Researcher: The target is a cupin type-2 domain-containing protein: METVELHPKGWGYEKWIVNTDEYCGKLLFFEEGKRCSWHYHKLKDETFYLQSGKMLLYYGDSDDLNLAKDRILEPGDKFHIYRGLRHQMVAVEPSELFEFSTQHFEDDSYRVIKGD

The starting binder is a nanobody, numbered sequentially along its chain: EVQLVESGGGLVQPGGSLRLSCAASGVTGRPVLMGWFRQAPGKGREFVATHNIINNGGRTNYADSVKGRFTISRDNAGNSVYLQMNSLRAEDTAVYYCLFITFNEDDPESYNVYWGQGTQVTVSS

Structure prediction before any mutation:
Amino acid sequence: METVELHPKGWGYEKWIVNTDEYCGKLLFFEEGKRCSWHYHKLKDETFYLQSGKMLLYYGDSDDLNLAKDRILEPGDKFHIYRGLRHQMVAVEPSELFEFSTQHFEDDSYRVIKGD
Amino acid sequence: EVQLVESGGGLVQPGGSLRLSCAASGVTGRPVLMGWFRQAPGKGREFVATHNIINNGGRTNYADSVKGRFTISRDNAGNSVYLQMNSLRAEDTAVYYCLFITFNEDDPESYNVYWGQGTQVTVSS
Repeated sequence: METVELHPKGWGYEKWIVNTDEYCGKLLFFEEGKRCSWHYHKLKDETFYLQSGKMLLYYGDSDDLNLAKDRILEPGDKFHIYRGLRHQMVAVEPSELFEFSTQHFEDDSYRVIKGD
Repeated sequence: EVQLVESGGGLVQPGGSLRLSCAASGVTGRPVLMGWFRQAPGKGREFVATHNIINNGGRTNYADSVKGRFTISRDNAGNSVYLQMNSLRAEDTAVYYCLFITFNEDDPESYNVYWGQGTQVTVSS
């Protein structure tokens, strides 16, 4: 029986369920009001599925958050995060988000921070 | 003390109109997003409309069930959000909640999230 890795984050935690050279699965838990960085991946192709809660998703093809589109994810919604798509998730309620993706690499997250 | 005060709910006949208002006081941080959600009996809170402030363009989004009938707007100061509801139907009966999200200048890992207490809208034949 293999043990699930738990990775604390400033916004909640990640449970790393599986990461092989063919696929990756994670459960992300966000506390209310918390958000991840505005970032993208060059290698990972992923799809989010919201299991519970409510999340505000910002997304776009440029680094400029002012150009981002937005969408509310509700339980049962899914959203494809293709390679290069900048994105940020914000929990408007405590939220459980599943991530299904290709292999995860620690050096594949490109944080883009736009100041006020 | 943060307060979100909703008003404008009530009983209306199908095809009628209502205008909901939500006034915020004590909210800190620059506005990010304002919105409306609703909760019908036996369901969770569901998305109705949002007005995104972060984009400077004031981008709005609507649930498919309300497009063309509901209009979200806000005051220029960003302390109030409104929902104009036209052509009301029985399925619009719900408690309507306003949502304010603001920047948390002290914690880049979070936004401030504020929910109103709700206002009842009843559409009866």

Modeller: Every structure and every effect on binding described here comes from computation, not experiment.

Researcher: In the binder's CDR3, L99 packs on target V92, E109 pairs backbones with target R35, and S110 lies against target K34. Assume L99Q+E109W+S110D is introduced. Is binding predicted to drop?

Modeller: Yes, sharply, and no reliable bound arrangement emerges. Putting polar glutamine against a valine could be costly, as could the tryptophan's bulk, but the three effects can't be separated. The starting design remains the current lead.

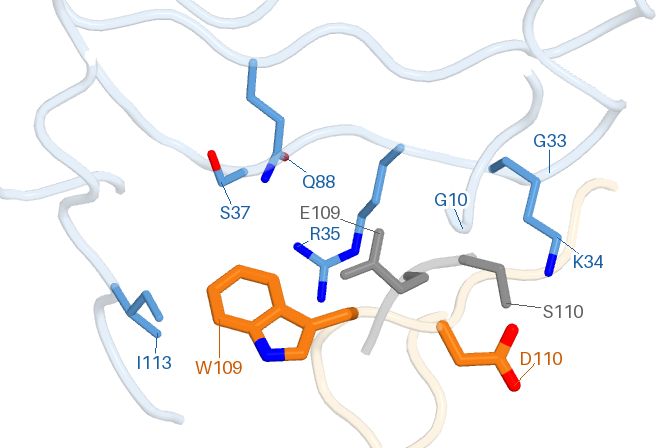
E109W and S110D overlaid on the starting pose near target G33, K34 and R35, with old side chains gray, new ones orange and target residues blue. Throughout, dashed lines are the polar contacts of just the one model drawn; the text goes by what most predictions agree on, which may be fewer bonds.

Researcher: Binder G57 has no steady contact, E109 has that backbone bond, and V113 rests on target E32. Tell me whether G57I+E109D+V113I affects binding.

Modeller: It seems to: predicted binding improves, making this the current lead. I57 only brushes target N66 and L67, D109 keeps the backbone bond, and I113 settles on target G33 and V92. A hydrogen bond to the target's A68 backbone also passes from binder N55 to R59. Better nonpolar packing at 113 is a plausible contributor, though it isn't isolated.

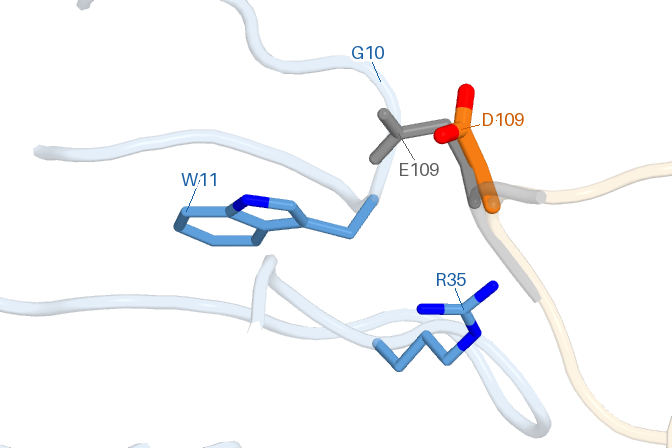
E109D with target G10, W11 and R35.

Researcher: Binder I54, in CDR2, packs on target Y58 and L65, while S110 meets target K34. Does I54T+S110G loosen the hold?

Modeller: Yes, the predicted hold is far weaker, with no dependable pose. Threonine offers less hydrophobic surface to the tyrosine and leucine, and glycine may make CDR3 floppier. Neither is kept.

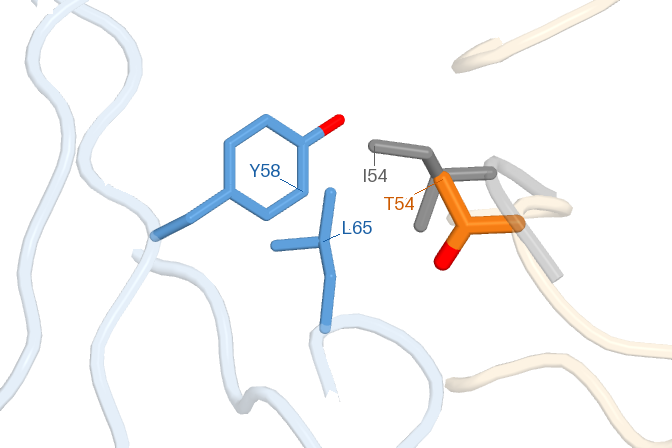
I54T overlaid on the current lead's pose, with target Y58 and L65.

Researcher: Binder V32, in CDR1, grazes target Y58, and the backbone of P108 hydrogen-bonds to target R35. Is V32S+P108R worth synthesizing for tighter binding?

Modeller: No, it is predicted to bind far worse, and its placement is too uncertain to read contacts. Replacing proline may relax a useful loop shape while bringing positive charge near the target's arginine, though the serine could also contribute.

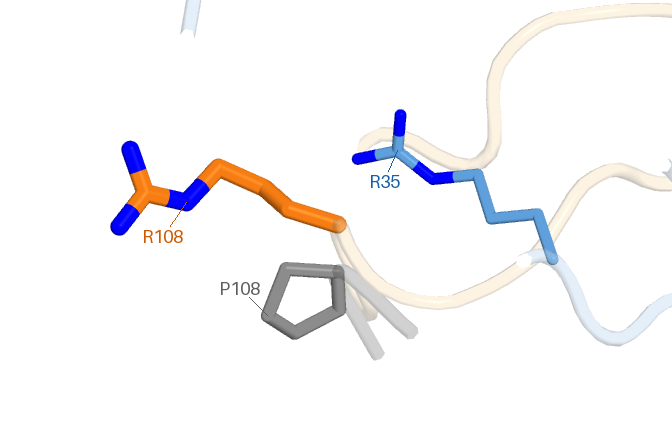
P108R beside target R35.

Researcher: Binder N55 packs on target N66 and hydrogen-bonds to its backbone. Suppose N55G is made. Is binding predicted to fall?

Modeller: No, it is predicted to stay about level, so the current lead keeps N55. Glycine loses the bond and hardly reaches target N66, suggesting that this contact adds little.

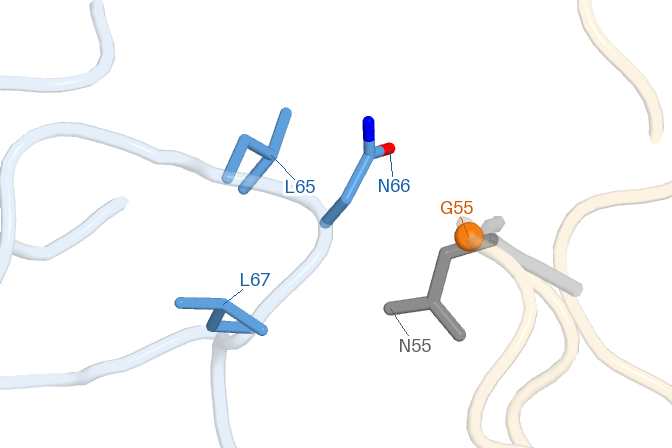
N55G with target L65, N66 and L67.

Researcher: Binder Y111, in CDR3, pairs backbones with target G33, packs on target R35 and V90, and hydrogen-bonds to target Q88. Does Y111V affect binding?

Modeller: It appears to: modelled binding improves, and this becomes the current lead. Valine keeps the backbone bond and packs on target G33 and V90, while binder F103 now lies against target R35. The bond to target Q88 is evidently dispensable. A compact, branched side chain probably fits better and leaves room around the arginine.

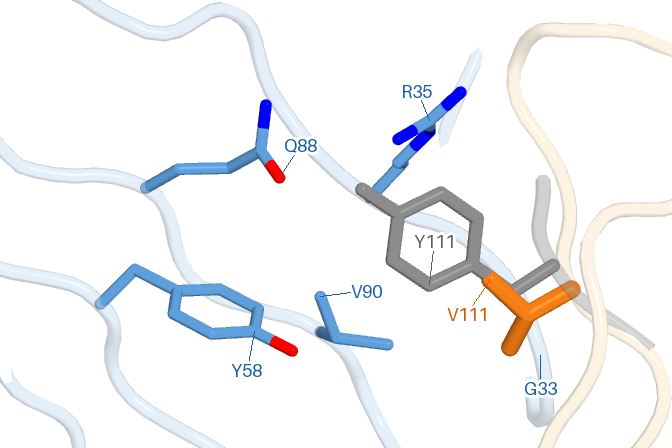
Y111V with target G33, R35, Q88 and V90.

Researcher: Binder I54 still sits on target Y58 and L65, and D109 pairs backbones with target R35. Does I54L+D109G reduce the hold?

Modeller: No, the predicted hold becomes firmer, and both replacements join the current lead. L54 packs on target L65 and N66, and binder R30 gains a hydrogen bond to that asparagine. G109 retains the backbone pairing, which needs no side chain. Leucine's shape or glycine's flexibility could explain the gain.

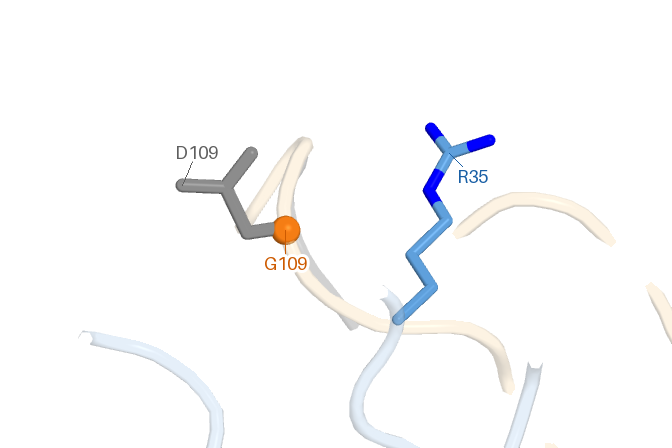
D109G beside target R35.

Researcher: Binder L54 now touches target L65 and N66, G109 bonds to target R35, and V111 engages target G33 and V90. Is L54P+G109F+V111S worth making?

Modeller: No, its predicted binding is much worse, so it is set aside. P54 only skims target N66. F109 and S111 keep their backbone pairings, and serine adds a hydrogen bond to the target's G33 backbone, but the packing on target V90 is gone. Losing hydrophobic contact at two sites probably outweighs that bond.

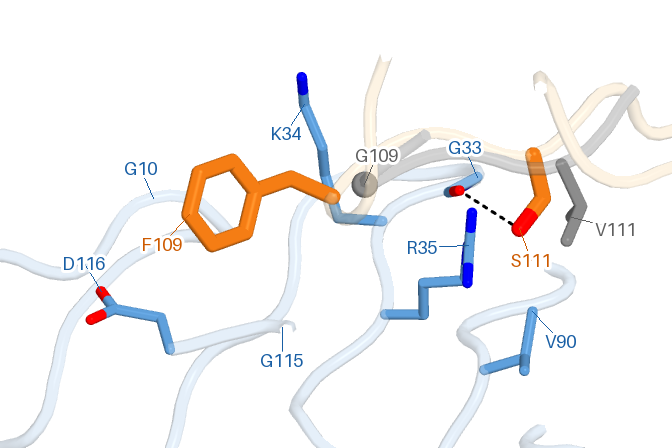
G109F and V111S with target G33, K34, R35 and V90.

Researcher: Binder N55 bonds to target N66, and P108 to target R35. Binder R59, in CDR2, hydrogen-bonds to the backbone of target L67 and A68 and packs on target K69. With N55F+R59Y+P108K, is binding predicted to drop?

Modeller: Yes, steeply, and the current lead stands. F55 packs on target N66 and Y59 on target A68 and K69, but neither keeps its hydrogen bonds. K108 loses the R35 bond and just brushes target G115 and D116. Binder G109 also stops pairing backbones with target R35, though it still bonds to it, and S110 loses a bond to target K34. Disturbed polar contacts in both loops may be responsible.

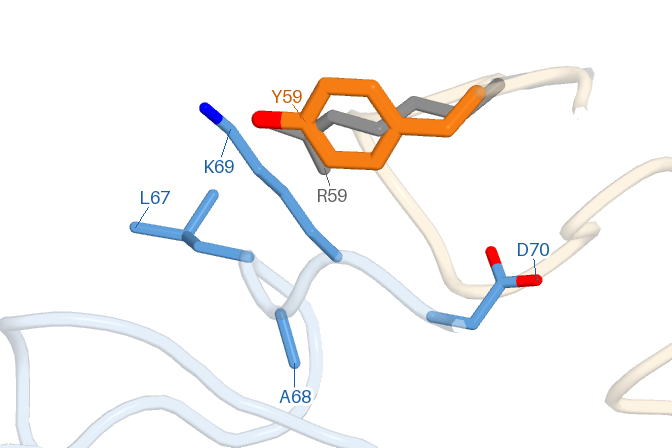
R59Y with target L67, A68, K69 and D70.

Researcher: Binder L33, in CDR1, packs on target L56, V111 on target G33 and V90, and I113 on target V92. Tell me whether L33F+V111Y+I113V changes binding.

Modeller: It seems to: computed binding weakens greatly, so none is kept. F33 spreads over target L56, D70 and I72, Y111 regains its earlier contacts, and V113 stays on target V92. Meanwhile binder R30 and L54 lose target N66, and G109 loses its backbone pairing. The two rings may push the binder out of position, consistent with valine's earlier advantage at 111.

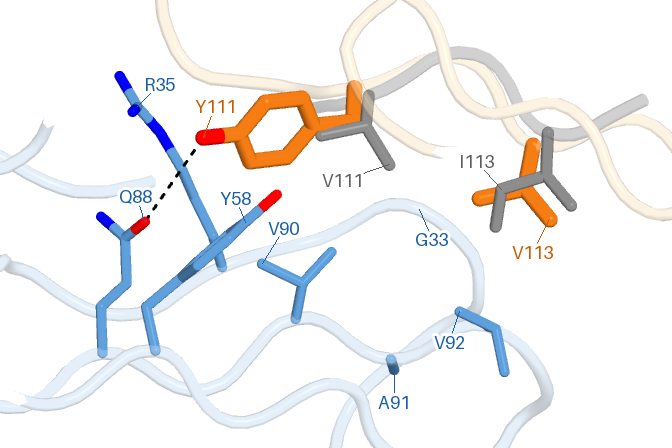
V111Y and I113V with target G33, R35, Q88, V90 and V92.

Researcher: Binder N52, in CDR2, packs on target D70 and hydrogen-bonds to it. Does N52T weaken the hold?

Modeller: Yes, the predicted hold is reduced, so N52 stays. Threonine still touches target D70 but makes no hydrogen bond, and binder R30 loses its bond to target N66. Asparagine's amide probably reaches the carboxylate where the shorter hydroxyl side chain cannot.

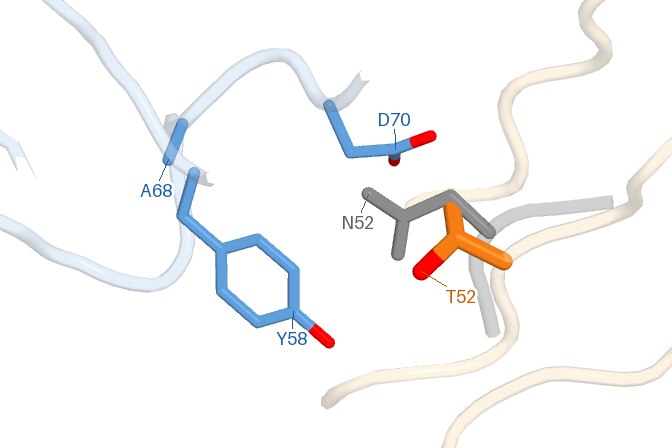
N52T with target Y58, A68 and D70.

Researcher: Binder F103, in CDR3, lies against target R35. Is F103D worth synthesizing if I want tighter binding?

Modeller: Probably not; predicted binding is about unchanged, as is the choice of current lead. Aspartate forms a salt bridge with target R35, and the binder's S110 backbone also bonds to that arginine. However, binder R30 and L54 lose contact with target N66, so gains and losses may cancel.

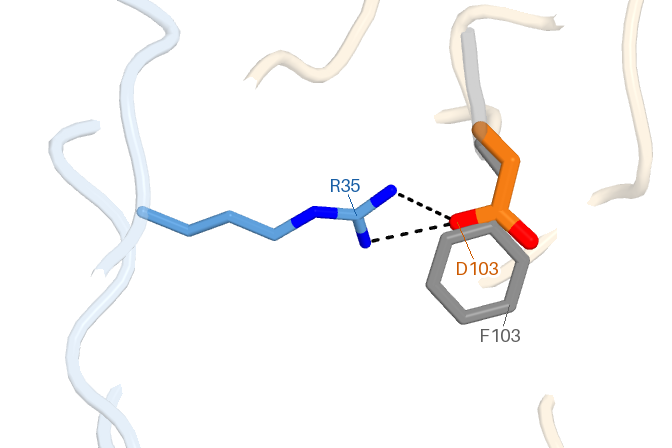
F103D beside target R35.

Researcher: In the current lead, V32 packs on target Y58, F103 rests on target R35, and S110 hydrogen-bonds to target K34. Assume V32G+F103D+S110R is introduced. Is binding predicted to drop?

Modeller: No, it is predicted to rise, and all three enter the current lead. Binder G32 scarcely touches target Y58, while neighbouring L33 gains packing on target D70. D103 makes its salt bridge. R110 hydrogen-bonds to the target's E32 backbone and packs along target K34 despite their like charges. Since F103D alone is neutral, the gain probably involves the glycine, the arginine or their combination with it.

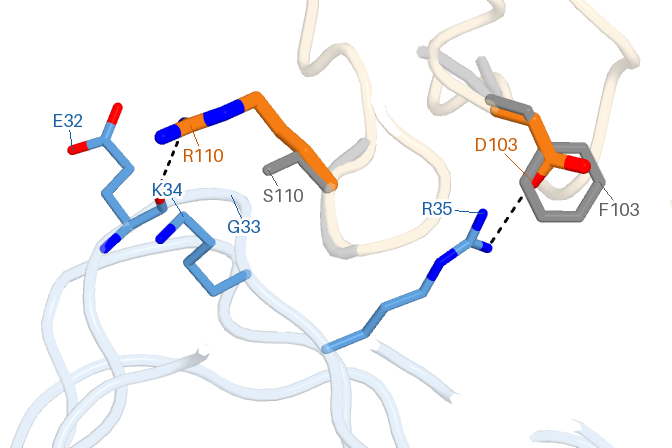
S110R and F103D with target E32, G33, K34 and R35.

Researcher: Binder L33 now packs on target L56 and D70, D103 pairs with target R35, and I113 sits on target V92. Does L33V+D103G+I113L affect binding?

Modeller: It seems to: predicted binding weakens, so the current lead stays. V33 packs on target L56 and Y58, L113 on target E32 and V92, and binder I101 reaches target L56. But G103 cannot form the salt bridge, and binder R30 loses its bond to target N66. Leaving target R35 without a side-chain partner at 103 may be part of the cost.

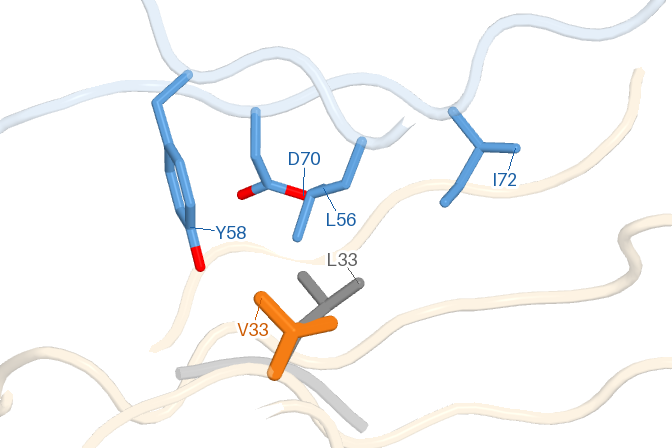
L33V with target L56, Y58, D70 and I72.

Researcher: Binder L33 again starts on target L56 and D70, and I113 on target V92. Does L33F+I113F reduce the hold?

Modeller: Yes, the predicted hold is greatly reduced, with no trustworthy pose, and neither is kept. The rings may be too bulky for these sites. Both candidates containing F33 fare badly, though both also change position 113.

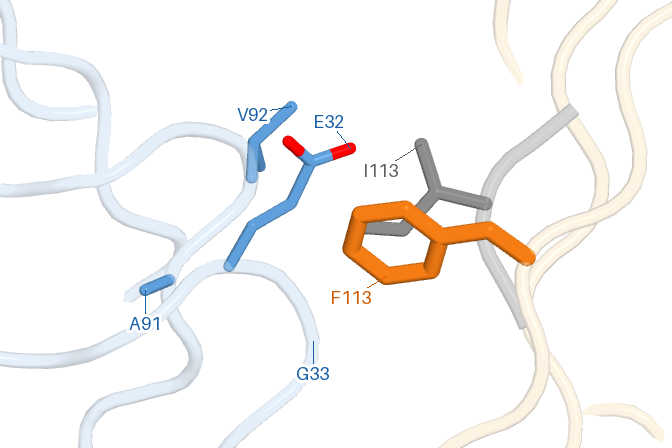
I113F with target E32, G33, A91 and V92.

Researcher: Binder N52 hydrogen-bonds to target D70 and the A68 backbone, and N55 to the target's N66 backbone. Binder R110 bonds to the target's E32 backbone and lies along target K34. Is N52E+N55M+R110N worth making?

Modeller: No, it is predicted to bind far worse, and no convincing complex forms. Glutamate would put negative charge beside target D70, and asparagine at 110 lacks arginine's reach. Either could matter, and methionine's part is unknown.

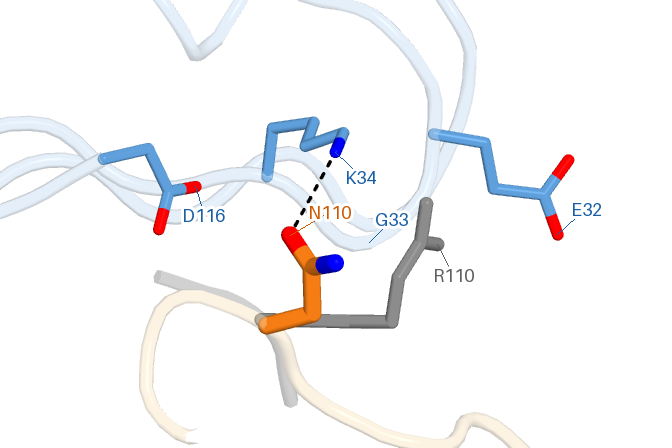
R110N with target E32, G33, K34 and D116.

Researcher: Which design is best overall, and what does this target want?

Modeller: The best carries V32G+I54L+G57I+F103D+E109G+S110R+Y111V+V113I. It is predicted to bind far better than the start, with a confidently modelled interface: EVQLVESGGGLVQPGGSLRLSCAASGVTGRPGLMGWFRQAPGKGREFVATHNILNNIGRTNYADSVKGRFTISRDNAGNSVYLQMNSLRAEDTAVYYCLFITDNEDDPGRVNIYWGQGTQVTVSS

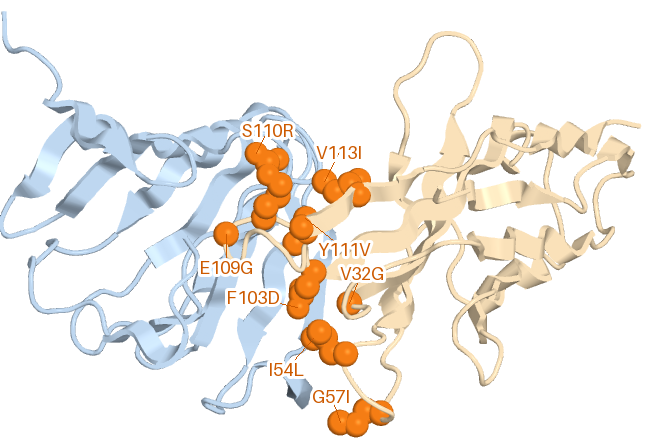
The whole final complex, with the target pale blue, the binder pale orange and side chains that differ from the start as orange spheres.

The predictions favor medium-sized aliphatic side chains in the binder: L33 on target L56, L54 near target Y58 and N66, V111 on target V90, and I113 on target V92. Target D70 favors neutral hydrogen-bonding partners, notably binder N52, supported by T50 and N61. Binder R59 bonds to the neighbouring target backbone, and framework F37 and F47, never varied, cover target I72.

Along target E32 to R35, the predictions favor backbone bonds from binder P108, G109 and V111, with a long arginine at 110 and an aspartate at 103 that gives no gain alone. The side chain at binder 55 looks dispensable.

The clearest things to avoid are tyrosine at binder 111 and threonine at 52. Phenylalanine at 33 or 113, an acid at 52, threonine or proline at 54, and a positive residue at 108 also look unfavorable, although that evidence comes only from combined replacements.